The target is the DUF424 family protein from Candidatus Diapherotrites.

Target sequence: MLYCKMHNLQNTFILACCDKELIGKTLKDDQREVFIDENFYKGKLIDEPKLAGLLKEAESINLFGKKSVGVAIEKGFISATDIITIDGIEHAIIMKV

Starting binder, the first parent: MKKYKVYLYRADDVDDDIPYILIIENEDGKEKTFYINDEQKNIVLLFFSNSIPHMESVDYIDDDDGEETYTWFLRVVSKDQ

In silico complex, binder last:
Amino acid sequence: MLYCKMHNLQNTFILACCDKELIGKTLKDDQREVFIDENFYKGKLIDEPKLAGLLKEAESINLFGKKSVGVAIEKGFISATDIITIDGIEHAIIMKV
Amino acid sequence: MKKYKVYLYRADDVDDDIPYILIIENEDGKEKTFYINDEQKNIVLLFFSNSIPHMESVDYIDDDDGEETYTWFLRVVSKDQ
Repeated sequence: MLYCKMHNLQNTFILACCDKELIGKTLKDDQREVFIDENFYKGKLIDEPKLAGLLKEAESINLFGKKSVGVAIEKGFISATDIITIDGIEHAIIMKV
Repeated sequence: MKKYKVYLYRADDVDDDIPYILIIENEDGKEKTFYINDEQKNIVLLFFSNSIPHMESVDYIDDDDGEETYTWFLRVVSKDQ
């Protein structure tokens, strides 16, 4: 299960999605720390098939976690070379410009 | 790998309800422009601030002219940096 929030930005959407267990956690490595902010990511609780549909609609997408990132790879939105890892957690951004 | 230039700034000559301009430019020079309000600006800041830790700024433009101006050069680095 994944937390997913669609943010309306003018006539387009920013999609924020993370694996459920990541919400509210701080990810930290040698260079930076990232807070998985519930105000940004915590919308509806959805499954992978639902995320796959939303990936088609959003123009800018921010994903955290193996499940969330895995959907984007499986559906061909990104490749494995587009992924970065923070504190052992996969992260990806998609911008459709 | 894809590179993007992203500009976020407040403009003096736009609608007071949507005073911020967000420009996203891809490496081919294609761009999208968004006119956004304060709440949406904070969402954009969260989007990019959560994305910066493992992205390299390849080249960046100094953008601070006394207004709230943010410029990011975004590059998605390979897993094997």

Every structure and binding effect described here is computed from structural models; none has been measured in a laboratory.

F48 sits on the binder's helix 1, where its aromatic ring rests against the target's M95. What happens if this residue becomes acidic, through the mutation F48D?

The mutation is predicted to be strongly deleterious, so the starting design remains the parent. The model gives D48 no dependable placement, so its new contacts cannot be read. A likely reason is that a small, charged side chain is a poor replacement for an aromatic one beside nonpolar M95.

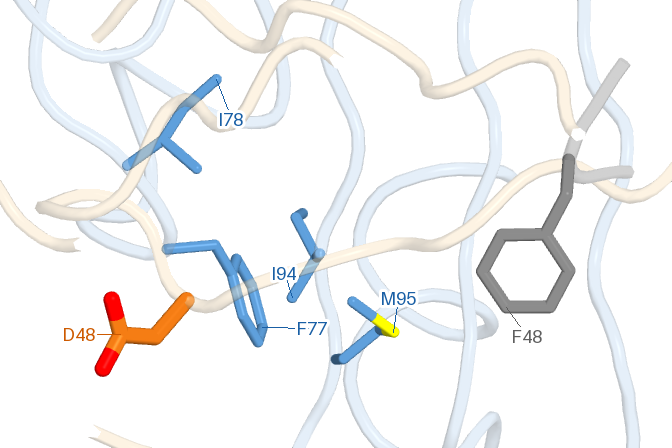
Close-up of F48D, with the variant laid onto the earlier design's pose: the old side chain is gray, the new one orange, and the target's residues, including M95 and I94, blue. Only one of the repeated predictions is pictured each time, with dashes for its possible hydrogen bonds; the discussion ignores those that don't recur across predictions.

Now consider three mutations together: Y4F on strand 1, F34Y on strand 3 and D38E on helix 1. The first removes a hydroxyl, the second adds one, and the third lengthens an acid. How does the sum come out?

The trio is predicted to be neutral, and the parent stays. Y4 hydrogen-bonds to the backbone of the target's M95; F4 loses that bond but touches both M95 and V97. Y34 keeps the contacts of F34 with L9 and T12, and residue 38 has no lasting target contact in either form. Gains and losses may cancel, but the trial cannot separate them.

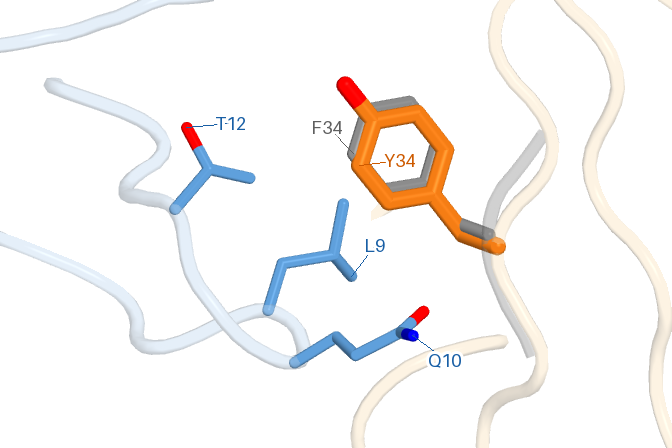
Close-up of F34Y, with the target's L9, Q10 and T12.

Near the end of helix 1, the binder's H54 lies against the target's I84. Does H54Q, which swaps an aromatic ring for a flexible amide, change much?

Predicted binding is about the same, so the parent is unchanged. Q54 still reaches I84. Elsewhere, the binder's F47 gains contact with M95 while S51 loses its hydrogen bond to N62. With I84 the only contact H54 has here, there is probably little for the mutation to disturb.

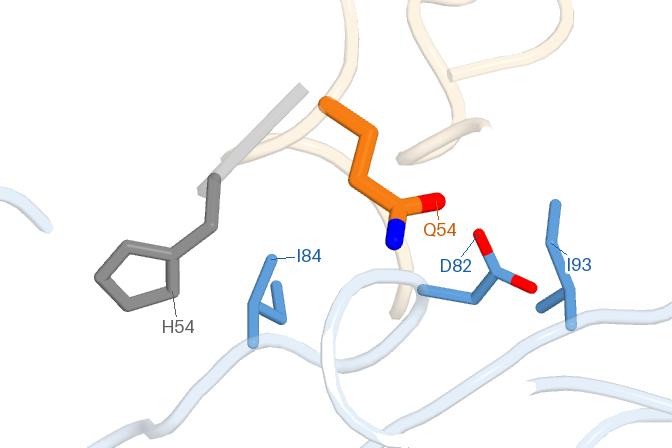
Close-up of H54Q, with the old binder laid onto the new pose and the target's D82, I84 and I93.

Next, helix 1 takes three mutations at once: Q40V, F47S and P53E. In the parent, Q40 hydrogen-bonds to the backbone of the target's N8, F47 spans I14, F40, S60, I61 and N62, and P53 touches R32, V34 and I86. What does changing all three do?

Together they are expected to hurt, and the parent is kept. None of the new side chains has a dependable modelled position. Replacing F47's large aromatic surface with a small polar serine plausibly contributes, but the damage cannot be assigned to one mutation.

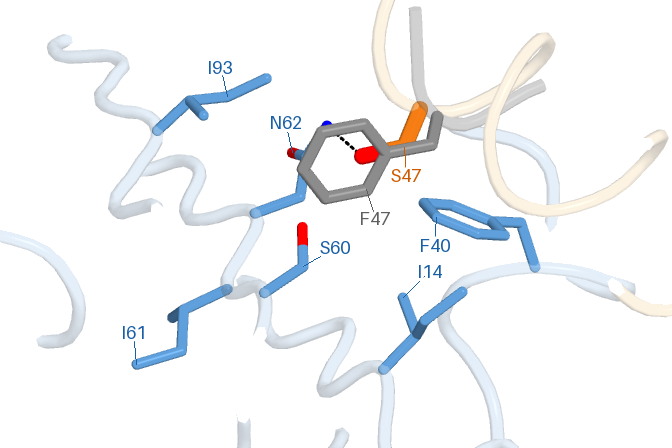
Close-up of F47S, with the target's I14, F40, S60, I61, N62 and I93.

On strand 6, the binder's K79 only grazes the target's T81. What does reversing its charge with K79E do?

The mutation is predicted to be neutral, and the parent carries on. E79 makes no lasting contact with the target. Since K79 had little hold on it to begin with, a small effect is unsurprising.

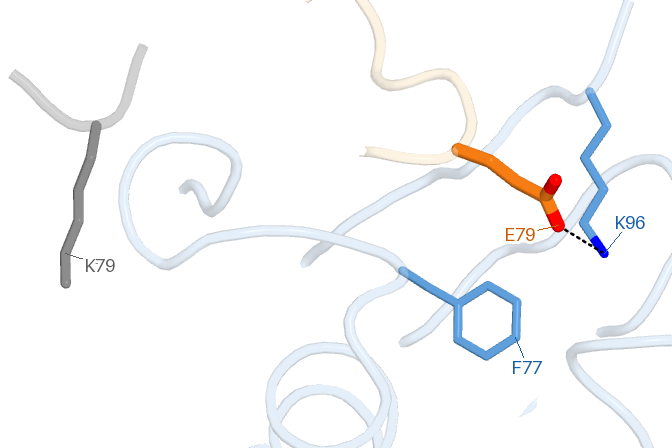
Close-up of K79E, with the old binder laid onto the new pose and the target's F77 and K96.

Suppose H54A trims helix 1 while V76N and K79Y alter the region around strand 6. V76 begins in contact with the target's D82. Where does this combination land?

It is predicted to be neutral overall, leaving the parent in place. A54 merely brushes I84 and H91, and neither N76 nor Y79 holds a lasting contact. F47 does gain contact with M95. The result covers the whole set, so it does not show what any member does alone.

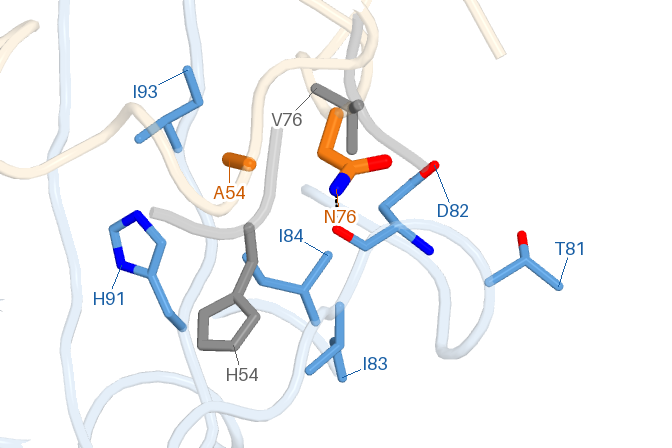
Close-up of H54A and V76N, with the old binder laid onto the new pose and the target's T81, D82, I83, I84, H91 and I93.

What if V76N is made by itself, placing an amide in the loop beside the target's D82?

Predicted binding is far stronger, and the V76N design becomes the new parent. N76 now hydrogen-bonds to the backbone of T81 and touches both D82 and I84. An amide can form that bond where valine's side chain cannot, which may explain part of the gain. Other contacts move too: Y4 switches its hydrogen bond from the backbone of M95 to that of V97, L22 reaches L9, and F47 reaches M95.

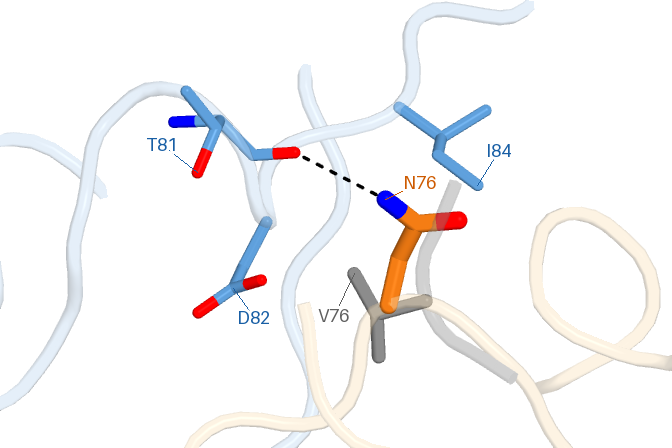
Close-up of V76N, with the target's T81, D82 and I84.

In this parent, the binder's P53 lies among the target's V34, I84, I86 and H91, and its backbone hydrogen-bonds to R32. How does this spot take a long, positive side chain, P53R?

P53R is predicted to be strongly deleterious, so the V76N design stays the parent. R53 forms a salt bridge with D29, but it also brings its positive charge close to R32 and loses contact with V34 and H91. A charged side chain probably suits these largely nonpolar surroundings less well than compact proline.

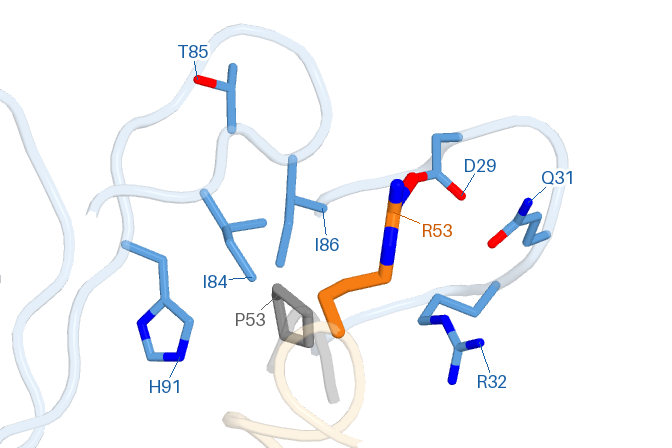
Close-up of P53R, with the target's D29, Q31, R32, I84, T85, I86 and H91.

Three more mutations arrive together: I43V and S49E on helix 1, and D80I in the loop after strand 6. I43 touches the target's H7, S49 grazes V34, and D80 has a salt bridge with K96. Is giving up that salt bridge affordable?

As a set, the mutations are predicted to be beneficial, and this design becomes the parent. V43 keeps its contact with H7, while E49 has no lasting one. I80 loses the salt bridge but keeps its backbone pairing with M95 and lies against F77, I94, M95 and K96. Added nonpolar contact may offset the lost charge pair, though no trial isolates D80I.

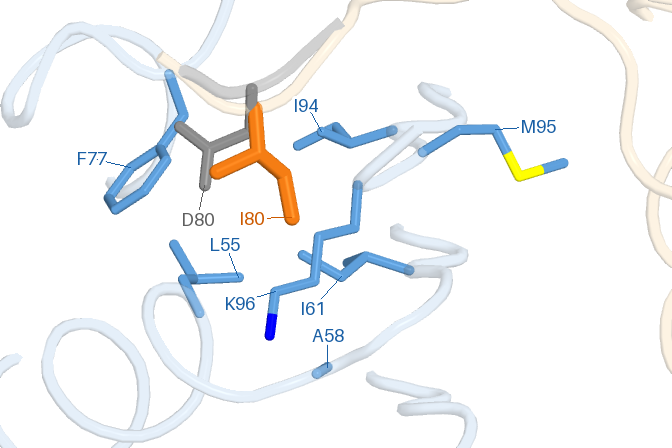
Close-up of D80I, with the target's L55, A58, I61, F77, I94, M95 and K96.

V6 is on strand 1 and has no lasting contact with the target. Does shortening it with V6A matter?

Predicted binding is essentially unchanged, so the parent remains. A6 has no lasting contact either. Two contacts elsewhere disappear, L22 with L9 and F47 with I93, without a clear penalty. The position itself appears to have little direct role in binding.

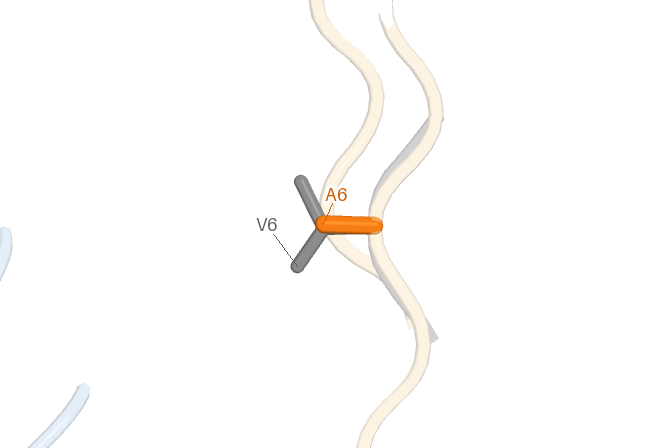
Close-up of V6A, with no target residue close enough to be drawn.

Consider E31F on strand 3 with F47L and S51M on helix 1. F47 now also reaches the target's I93 and M95, S51 hydrogen-bonds to N62, and E31 grazes V97. Can leucine and methionine stand in on the helix?

The trio is predicted to be strongly deleterious, and the parent is retained. The binder's modelled placement shifts. L47 only skims I14, F40, S60 and N62, while M51 touches I93 but loses the bond to N62. Leucine's smaller, non-aromatic side chain may fill F47's place poorly, but the three effects remain entangled.

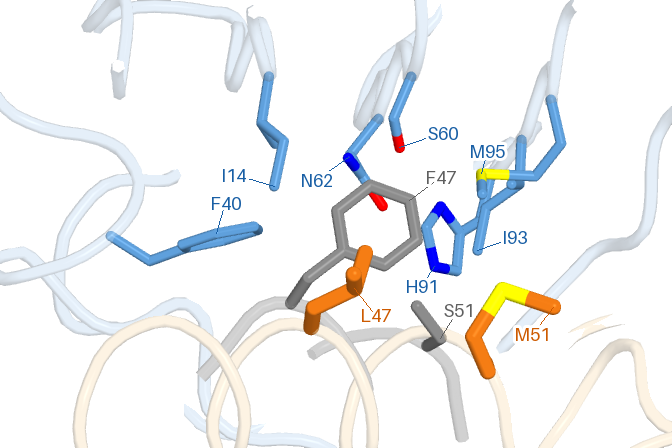
Close-up of F47L and S51M, with the target's I14, F40, S60, N62, H91, I93 and M95.

F34Y appeared earlier in company. What does it do alone in the current parent, where F34 touches the target's L9, Q10 and E59?

Alone, it is expected to hurt, and the parent does not change. Y34 gains a hydrogen bond to E59 and touches L9 and T12, but K32 loses its packing against E59 and L22 loses L9. The new bond evidently does not compensate in the prediction; the contacts do not show exactly why.

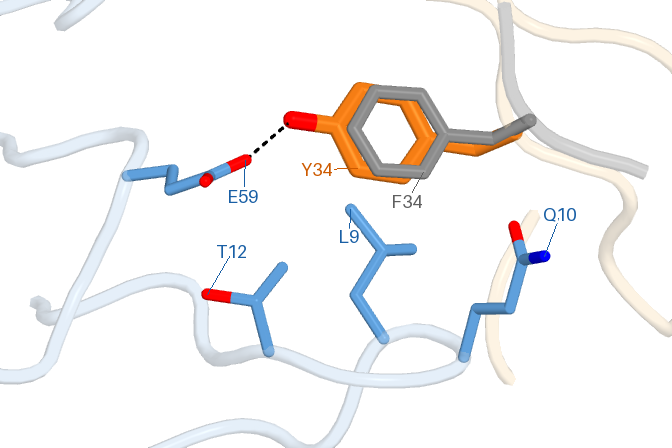
Close-up of F34Y, with the target's L9, Q10, T12 and E59.

On helix 1, the binder's N50 touches the target's F40 and Y41, and its backbone hydrogen-bonds to N62 and H91. N50Q keeps the amide but makes the side chain longer. Does the extra length count?

The mutation is predicted to be beneficial, and the N50Q design becomes the parent. The side chain of Q50 hydrogen-bonds to Y41 and to the backbone of F35 while still touching F40 and Y41. Its backbone keeps the bond to H91 but loses the one to N62. Longer reach for the same polar group is a plausible reason for the gain.

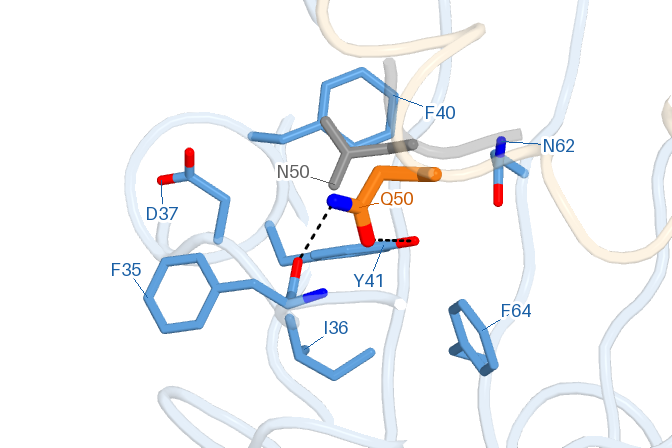
Close-up of N50Q, with the target's F35, I36, D37, F40, Y41, N62 and F64.

E49 now sits near the target's D37, two negative charges together. What if E49K reverses one of them, alongside L46R on helix 1 and I24L on strand 2?

The combination is predicted to be deleterious, so the parent holds. R46 forms a salt bridge with D37 but gives up contact with N39, K49 only grazes V34, and L24 keeps V97 but loses M95. Backbone bonding from Q50 to H91 also disappears. Better charge matching does not rescue the set, and no single culprit can be named.

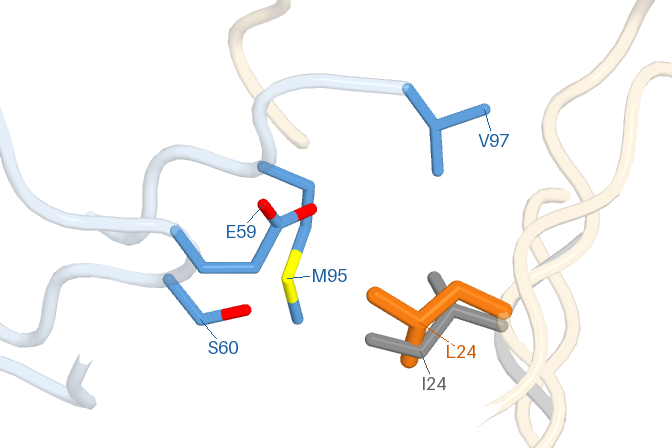
Close-up of I24L, with the target's E59, S60, M95 and V97.

H54 has richer contacts in this parent: it touches the target's I84, H91, A92 and I93 and hydrogen-bonds to both the side chain and the backbone of H91. What does H54Q do now?

Predicted binding is far weaker, and the parent stays. Q54 keeps the bond to the backbone of H91 but loses the one to its side chain, along with contact to A92. I52 also loses R32 and V34. Histidine probably matters more here because it has more to hold than it did in the starting design.

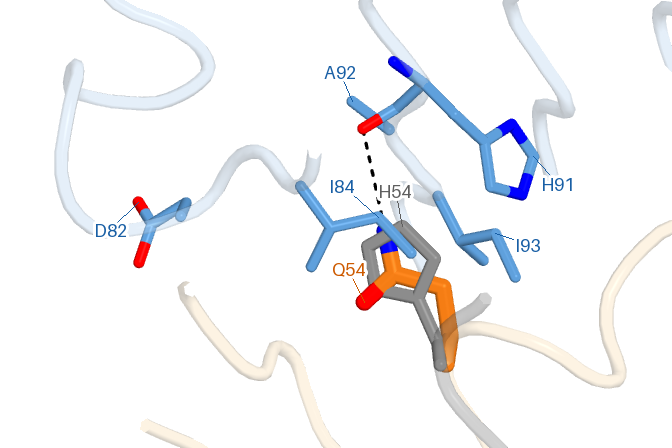
Close-up of H54Q, with the target's D82, I84, H91, A92 and I93.

A positive charge has been tried at P53. Does a negative one, P53D, fare differently beside the target's R32?

It too is predicted to be strongly deleterious, leaving the parent as it was. D53 gains a salt bridge with R32, yet loses proline's backbone bond to that residue and its contacts with V34 and H91. Both charge signs fail in the predictions, consistent with a preference for a compact nonpolar residue.

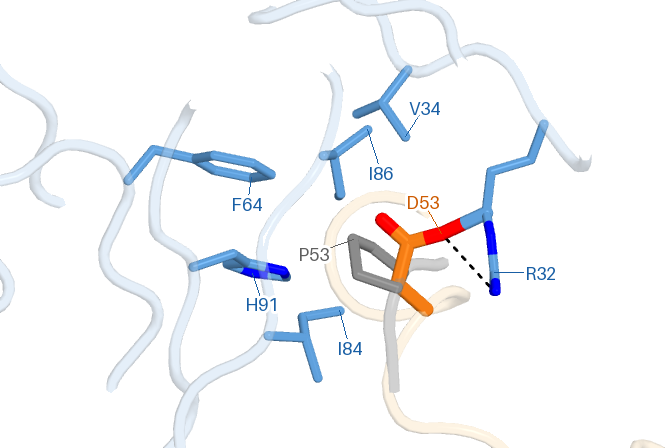
Close-up of P53D, with the target's R32, V34, F64, I84, I86 and H91.

S51 hydrogen-bonds to the target's N62 from helix 1. What is the effect of S51A, which removes its hydroxyl?

Predicted binding is weaker, and the parent is kept. A51 only brushes N62, H91 and I93. Alanine's side chain cannot replace the hydrogen bond, a likely part of the cost. F47's backbone bond to N62 is lost as well.

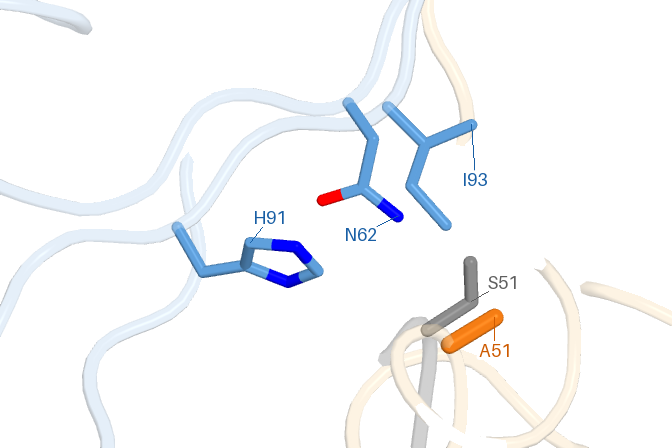
Close-up of S51A, with the target's N62, H91 and I93.

I18 lies in a loop without lasting target contact. Does I18L, a change of shape at equal size, register?

It is predicted to be neutral, and the parent continues. L18 makes no lasting contact either. N26 loses its bond to the backbone of V97 while F34 gains contact with Q10, so small rearrangements elsewhere leave the prediction about level.

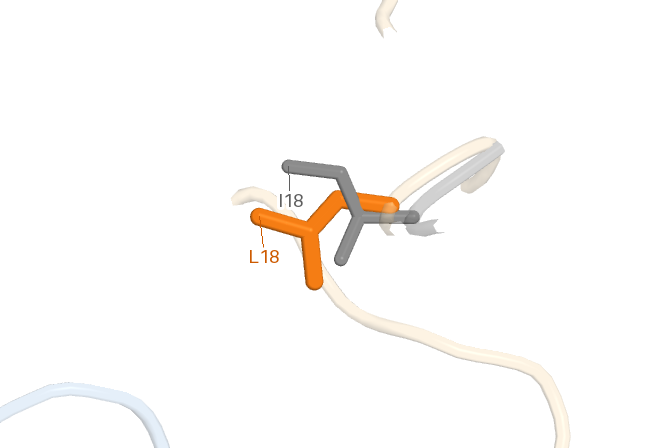
Close-up of I18L, with no target residue close enough to be drawn.

Finally, I18L and S51A are joined by Q81N, in a loop where Q81 has no lasting target contact. What does the set do?

It is predicted to be deleterious, and the parent stands. A51 again lacks the bond to N62, and N81 makes no lasting contact. Because I18L alone is neutral and S51A alone is harmful in this same parent, S51A probably accounts for much of the loss, though Q81N is never tested alone.

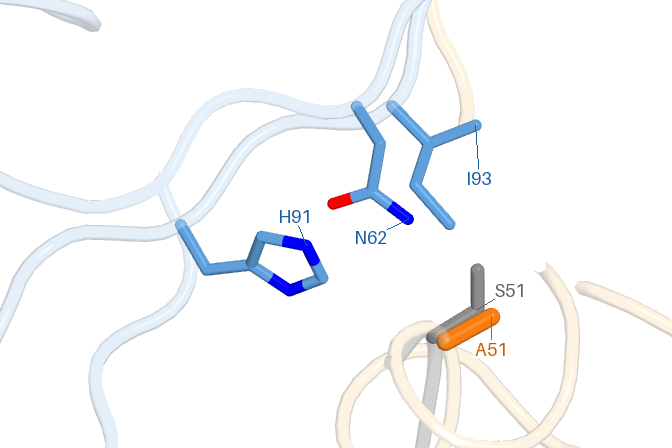
Close-up of S51A, with the target's N62, H91 and I93.

The best design overall is therefore the N50Q parent, which also carries V76N, I43V, S49E and D80I. Its predicted binding is far stronger than that of the starting design.

Final binder sequence: MKKYKVYLYRADDVDDDIPYILIIENEDGKEKTFYINDEQKNVVLLFFEQSIPHMESVDYIDDDDGEETYTWFLRNVSKIQ

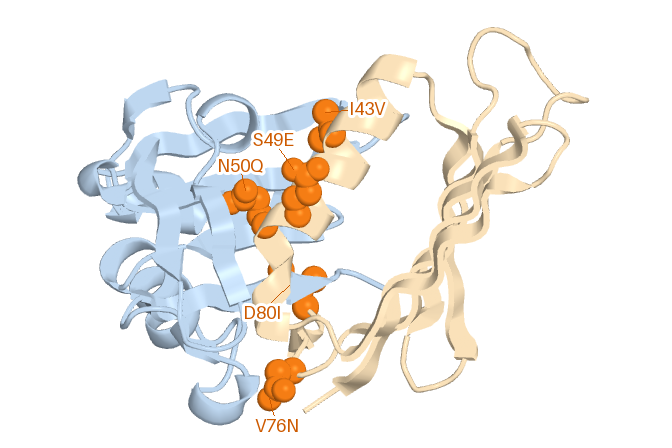
The whole final complex, with the target pale blue, the binder pale orange, and the side chains that differ from the start shown as orange spheres.

What does this target want from a binder? The predictions favor a helix that presents a large aromatic residue at 47, facing the target's I14, F40, I61, I93 and M95, although F47 is only ever changed in company. They favor compact, nonpolar proline at 53, where either charge is costly, and an aromatic residue rather than aspartate at 48. Histidine at 54 becomes important once it engages H91; in the starting design, glutamine serves about as well.

Polar side chains help where they find partners: glutamine at 50 for Y41 and the backbone of F35, serine at 51 for N62, and asparagine at 76 for the backbone of T81. At 34, phenylalanine is favored over tyrosine in the later parent. Isoleucine at 80 looks suitable beside F77 and I94, but its benefit is shared with I43V and S49E. Positions 6 and 18 tolerate the small nonpolar changes tried.

The main things to avoid are charges at position 53, loss of the hydroxyl at 51, and the assumption that a new salt bridge or hydrogen bond must pay for the contacts it displaces.